Side-chain swaps in a minibinder against a DUF4143 domain-containing protein

An aspartate near the C-terminal end of the target, a DUF4143 domain-containing protein from Bacillota, faces a lysine and a glutamate of the binder at once. Beside it lies a largely nonpolar surface, which the 73-residue minibinder meets with its first three helices. All structures and binding outcomes described here are computed, and none is measured.

Target sequence: MEYMCKAMLINKADRYDVRGKRILNGKYKYYLTDLGLGQIKNVGKRPQLGAYLENIVYNELLSCGYDVKVGNLERAEIDFIATRFNEKIYIQVAYMLTDENVIDREFGAYEGIMDNYPKYVLSMDKFDFSQNGIIHKNVIDWLCEQKS

Starting binder sequence: PMPLAKQLAEIMFEIGNPEVTMIGLIALANPRYMEEGVDKSLNELKNKDGPKAKEAKKGLRELKKEVKEAKKQ

Folding the sequences together gives this model.
């Protein structure tokens, strides 16, 4: 781990206690700095697909100038809390919103957050799942919008 | 580069193959991987038949030509 961080192969994201409004010292989530094509054949459907997509989104947020933290709530995790200047946005990433359990988990995570900052769910789905003031976007469309 | 990368990602997703889909997404996120991504996608599809695979390979070959032309500038 130390050599990979020193060579800039891995970025670490602070974990943030959303209710306590403080960084959780010594608790990090790790993302690859550069997702290469050499490891693609190890991608399975479920956990590796989601993790790779999450890492793609993380790297895009950094390239847009966001400071990115992982949100901790009592019973949920928010994939990203992204801040830039006076902007703050929340992002959940899923590969596909395959059933009600997945939908409830991704959107339900926001129930403990009472502010009015924009809240997103990104997935490969083309159908618009937006609900309860939470914005769903197709992740291909989202990536294109950020790069334009 | 962004229209080409978006096109690649959309072609790859429509096939429904997770590995090819991730190739497309990585190239969309980082266009430096466009040429390698197109080549790997063609290789993944080389033994695949059917209307979707045939259309995807056609689109990928056209995209490969466009990527090569863009590099000459």

Each round makes one or more swaps in the reference, the best binder so far, and compares the variant with it.

Round 1 makes I23L in helix 2, where the isoleucine rests against target L37 and I40. The variant scores about level with the reference and is not kept. Leucine touches only I40, so the L37 contact seems dispensable at this position.

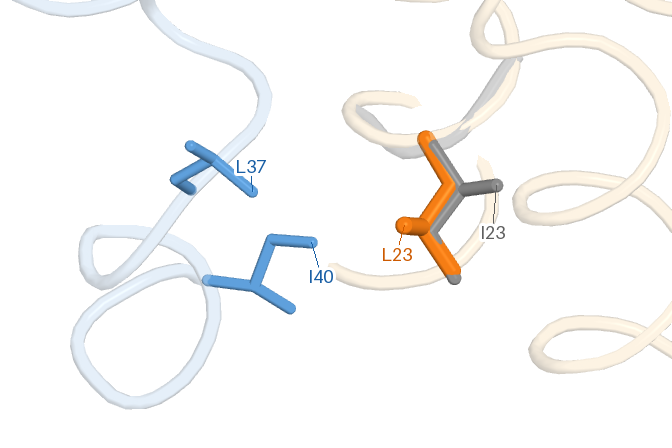
I23L near target L37 and I40, with the old side chain gray, the new one orange and target residues blue. Here and below, any dashes link polar atoms that lie close in one sampled model; the discussion ignores those that don't recur across predictions.

Round 2 tries L25E, replacing a helix 2 leucine that contacts target M124. It scores below the reference. No reliable pose is predicted, plausibly because a carboxylate is costly to bury against a nonpolar surface.

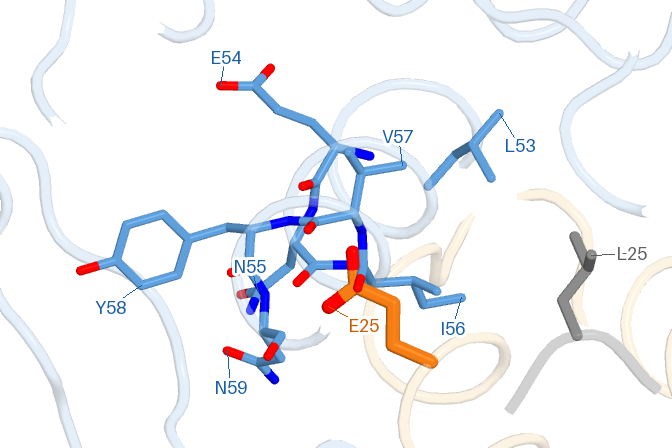
L25E laid onto the earlier design's pose, with target L53 through N59.

In round 3, E10K reverses the charge of a helix 1 glutamate that touches target I140 and lies near the like-charged D141. The result scores below the reference, with an uncertain binding mode. Relieving that repulsion might have been expected to help, so the glutamate probably contributes something these contacts do not show.

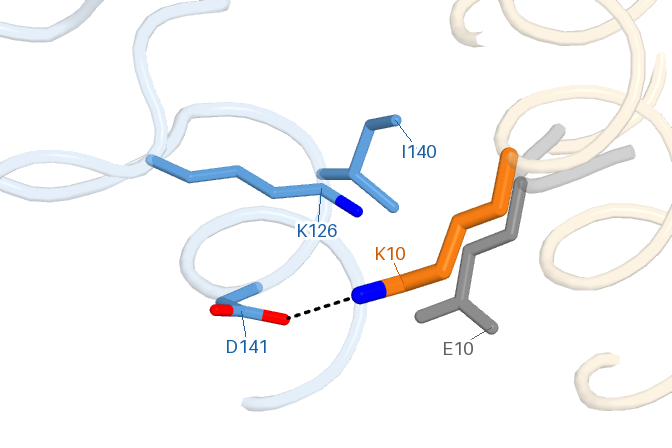
E10K with target K126, I140 and D141.

Round 4 returns to the leucine against target M124 with L25W. This too scores below the reference and cannot be placed with confidence. Tryptophan is hydrophobic but bulky, so both swaps together suggest that position 25 needs moderate size as well as nonpolar character.

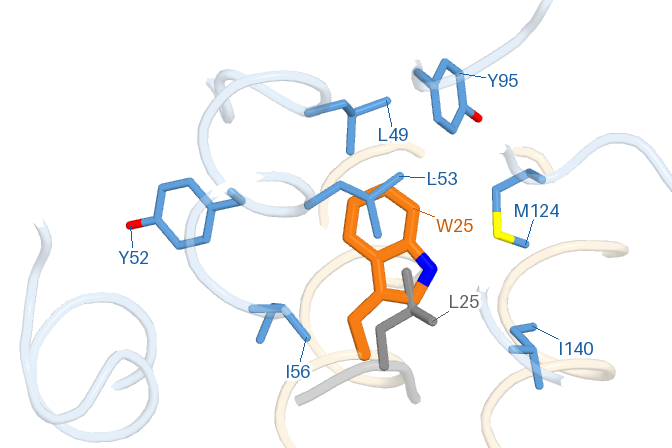
L25W among target residues including I56, Y95, M124 and I140.

Round 5 applies R32V to a helix 3 arginine that forms a salt bridge with target D34. The variant scores about even, and the reference stays. Valine makes no lasting contact, which implies that this ion pair adds little.

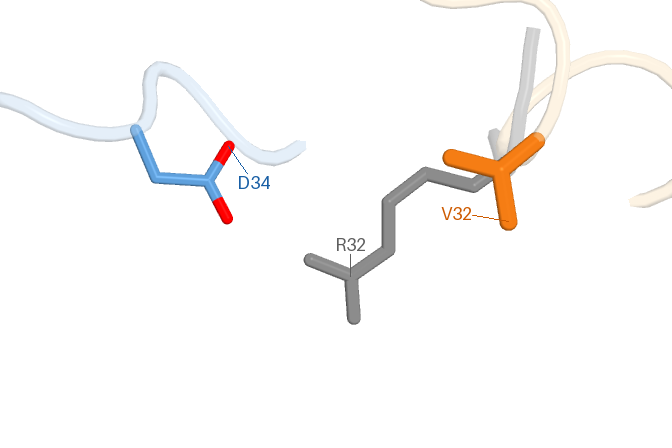
R32V beside target D34.

Round 6 combines F13W/E19L. Binder F13 in helix 1 lies against target M96 and M124, and binder E19 in helix 2 against target I40. The pair scores much like the reference and is set aside. Both new residues retain those contacts, and the tryptophan reaches target Y95 while binder T21 loses it, perhaps an even trade.

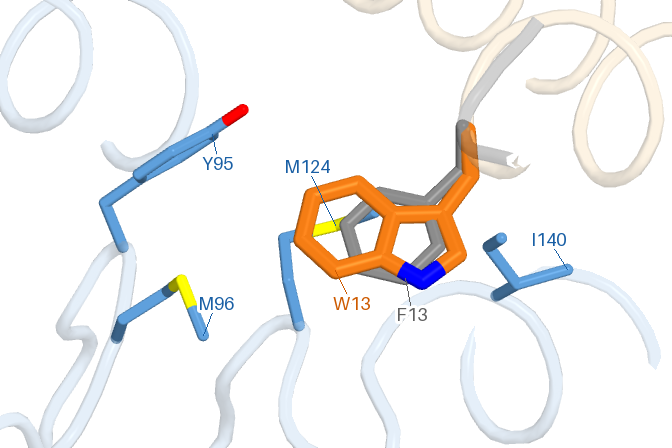
F13W with target Y95, M96, M124 and I140.

Round 7 makes L28N/K40M, changing a helix 2 leucine that meets target I140, L143 and C144 and a helix 3 lysine that meets target L37. The variant scores below the reference and has no dependable pose. A polar amide in the leucine's nonpolar niche is a likely cause, although the swaps are not separated.

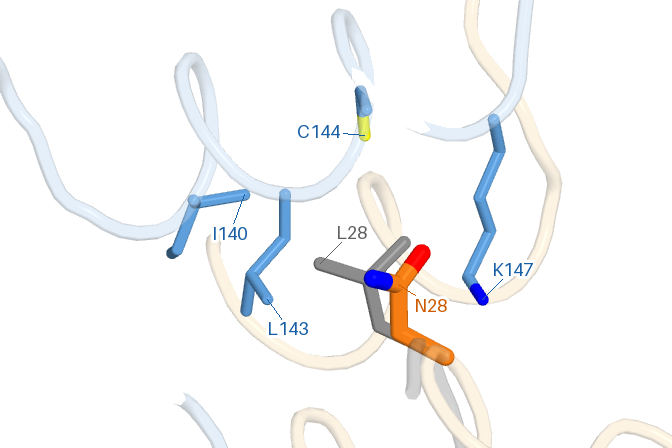
L28N with target I140, L143, C144 and K147.

Round 8 tests E19P/Y33K. The glutamate touches target I40, while the helix 3 tyrosine hydrogen-bonds to target D34 and lies along D34, G36 and L37. This combination scores below the reference, leaving the complex poorly defined. Proline may disturb the start of helix 2, but either swap could be responsible.

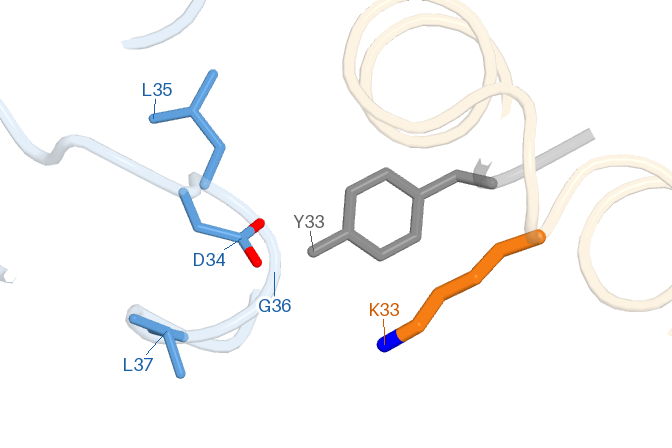
Y33K beside target D34, L35, G36 and L37.

Round 9 tests Y33K/K48A, replacing the same tyrosine on the target's D34 loop along with a binder loop lysine that has no stable target contact. The variant scores far above the reference and takes its place, so both swaps carry forward. Binder K33 forms a salt bridge with target D34 and a hydrogen bond to the L35 backbone, while A48 stays off the interface. Binder P18 and I26 gain contacts with target G44 and I56, respectively, and binder M2, T21 and L28 shed some packing. The lysine's fit to an acidic loop is an appealing explanation, and would point to proline in round 8, but neither swap is tested alone.

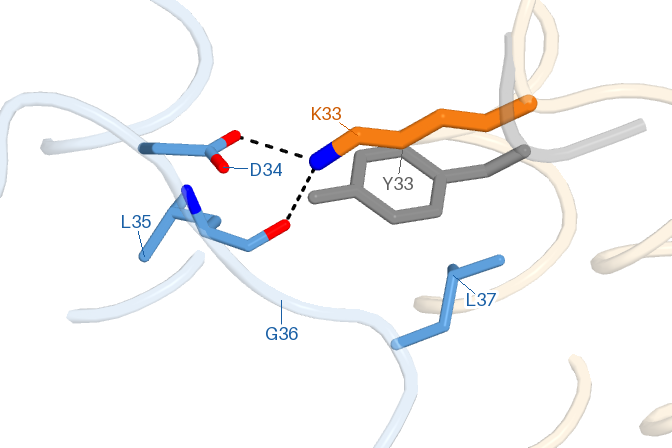
Y33K at the target loop from D34 to L37.

Round 10 introduces A29E/P31W where helix 2 gives way to helix 3. The alanine's backbone hydrogen-bonds to target K147, which the proline only grazes. The pair scores far below the new reference, and no trustworthy pose emerges. Added bulk, added charge or the loss of proline's rigidity could each upset this junction.

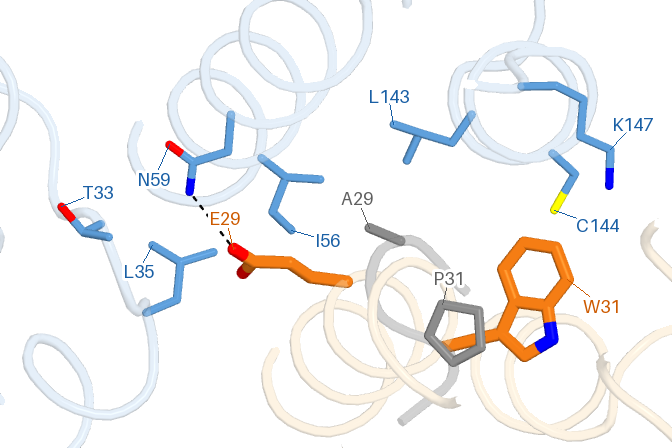
A29E/P31W with target residues including L35, I56, L143 and K147.

Round 11 makes P18S/K33W. The helix 2 proline contacts target G44 and L49, and the lysine engages target D34 and the L35 backbone. The variant scores far below the reference. Serine retains only L49, while tryptophan hydrogen-bonds to D34 and spreads over target G36, L37, I40 and K41. Binder R32 and E36 gain salt bridges to target D34 and K41, though some packing on V43 and L37 goes. The new contacts apparently fail to replace what the lysine, the proline or both provide.

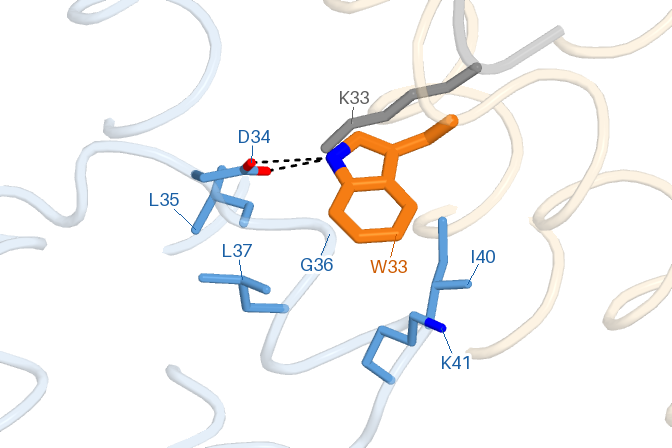
K33W with target D34 through L37, I40 and K41.

In round 12, A29K alone replaces the alanine whose backbone bonds to target K147. It scores below the reference. The lysine forms a salt bridge with target E60, touches L143 and hydrogen-bonds to its backbone, but the K147 bond is gone. These favorable-looking contacts do not explain the drop; a small residue may simply fit better here.

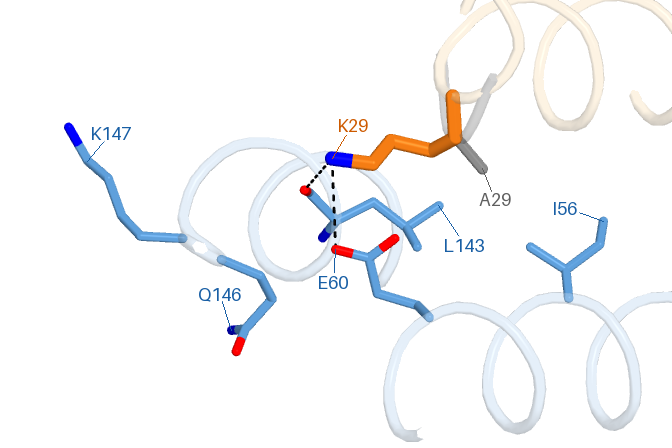
A29K with target I56, E60, L143, Q146 and K147.

Round 13 tries K6F in helix 1, where the lysine pairs with target D141 and lies along I140 and C144. The swap scores far below the reference, with no well-defined complex. Phenylalanine offers nonpolar surface but cannot form the salt bridge, which is probably the important loss.

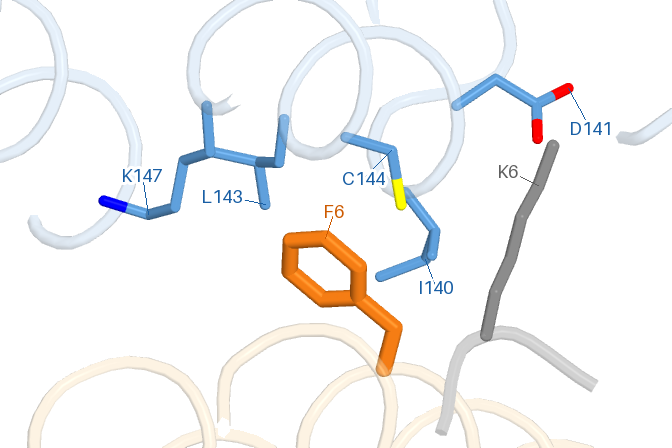
K6F with target residues including I140, D141 and C144.

Round 14 makes F13H at a ring that now contacts target Y95, M96 and M124. Histidine scores far below phenylalanine. It keeps only M124, suggesting that a smaller, more polar ring covers this hydrophobic patch poorly.

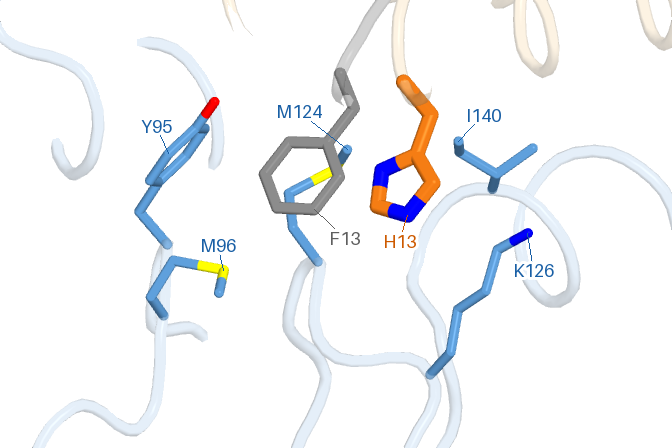
F13H with target Y95, M96, M124, K126 and I140.

Round 15, F13A/E62A, changes the same ring on target Y95, M96 and M124, plus a helix 4 glutamate with no persistent target contact. The result scores far below the reference. A13 scarcely reaches M124, and binder P18 loses target G44. Given round 14, the missing ring is the likelier cause, though E62A may contribute.

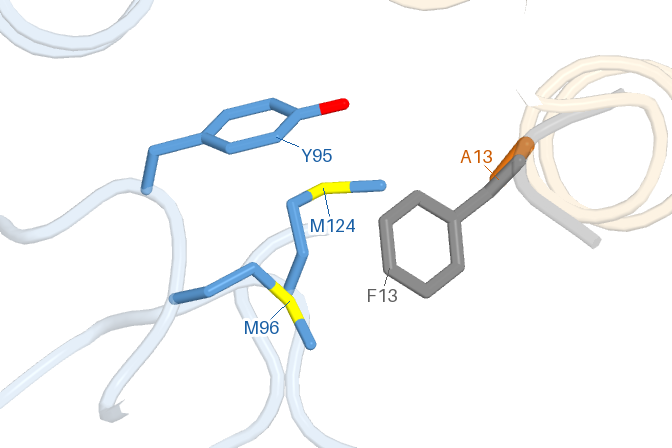
F13A facing target Y95, M96 and M124.

Round 16 lengthens a helix 1 alanine that touches target I140, making A9Q. It scores on a par with the reference and is not retained. Glutamine still meets I140. Binder E19 gains hydrogen bonds to the backbone of target N42 and V43, while binder E10 loses I140 and L25 loses I56, shifts that may cancel.

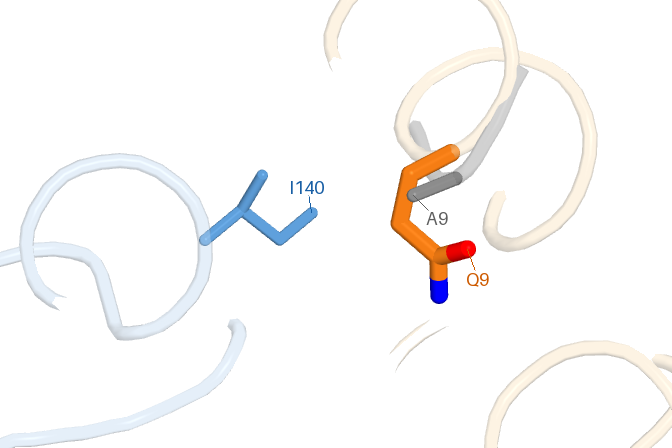
A9Q beside target I140.

Round 17 shortens a helix 3 valine that has no sustained contact with the target, making V38A. The variant scores above the reference and becomes the new one. Alanine is likewise off the interface, so contacts do not account for the gain. An effect on how the binder's own helices settle together is possible.

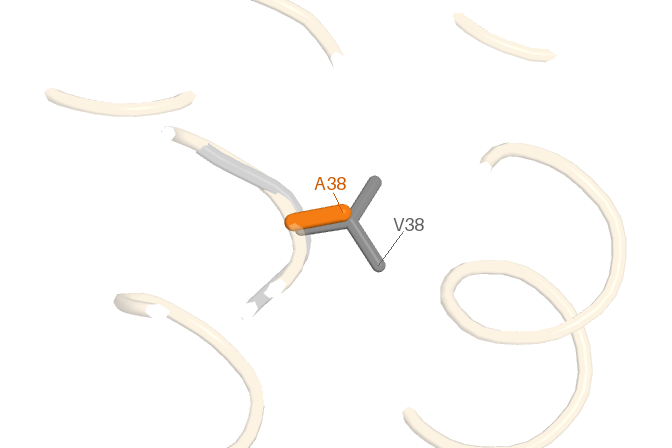
V38A, with no target residue close enough to be drawn.

Round 18 applies K6Y to the lysine that bridges to target D141 and rests on I140 and C144. Tyrosine scores far below lysine, and its placement is unresolved. As with K6F, a neutral aromatic ring seems a poor substitute for a flexible cation, even with a hydroxyl added.

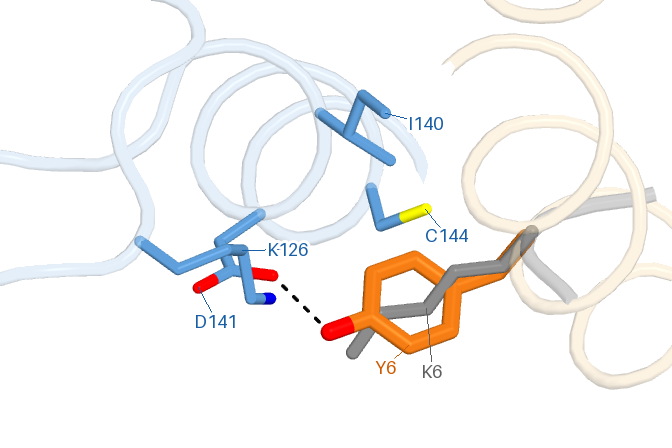
K6Y with target K126, I140, D141 and C144.

Round 19 makes E10I. In the current reference, the glutamate forms a salt bridge with target K126 while touching I140 and remaining near D141. The variant scores far below the reference and yields no convincing pose. Since lysine also fares poorly here, attraction to K126 may outweigh repulsion from D141.

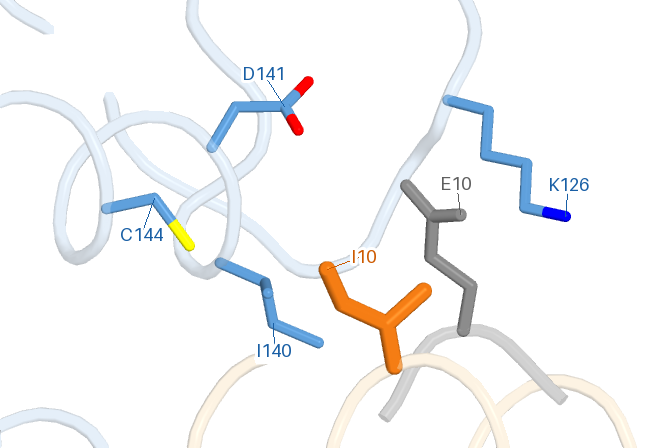
E10I with target K126, I140, D141 and C144.

The best design of the series is the round 17 variant, which carries Y33K/V38A/K48A. It scores far above the start, and its interface is predicted with confidence.

Final binder sequence: PMPLAKQLAEIMFEIGNPEVTMIGLIALANPRKMEEGADKSLNELKNADGPKAKEAKKGLRELKKEVKEAKKQ

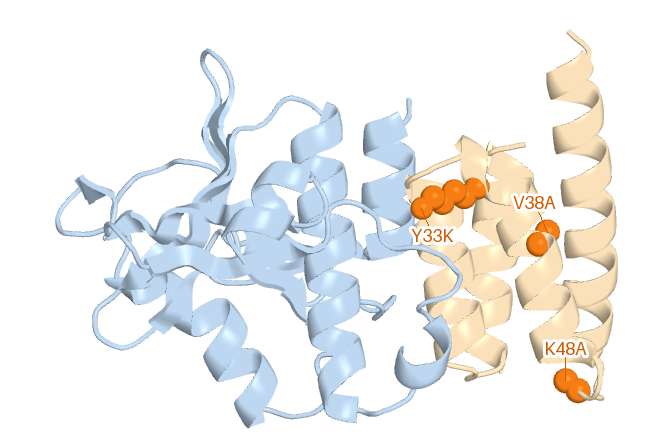
The final complex, with the target pale blue, the binder pale orange and side chains that differ from the start as orange spheres.

Against this target, the predictions favor a nonpolar center bordered by matched charges. In the center, binder position 13 suits a large hydrophobic ring over target M96 and M124, and position 25 a medium aliphatic side chain against I56, M124, I140 and L143. Binder M22, I23, I26 and L28 extend that surface, although M22 and I26 are never varied. At the border, the favored residues are lysine at 6 for target D141, glutamate at 10 for target K126, and a small residue at 29, whose backbone meets target K147. Lysine at 33, facing target D34, is favored together with alanine at 48, and alanine at 38 helps without direct contact.

Binder positions 9, 23 and 32 tolerate the swaps tried. The predictions disfavor negative charge or great bulk at 25, aromatic rings at 6, loss of the acid at 10, small or polar residues at 13, long charged side chains at 29 and, less certainly, a polar residue at 28 or proline at 19. Extra contacts alone do not ensure better predicted binding.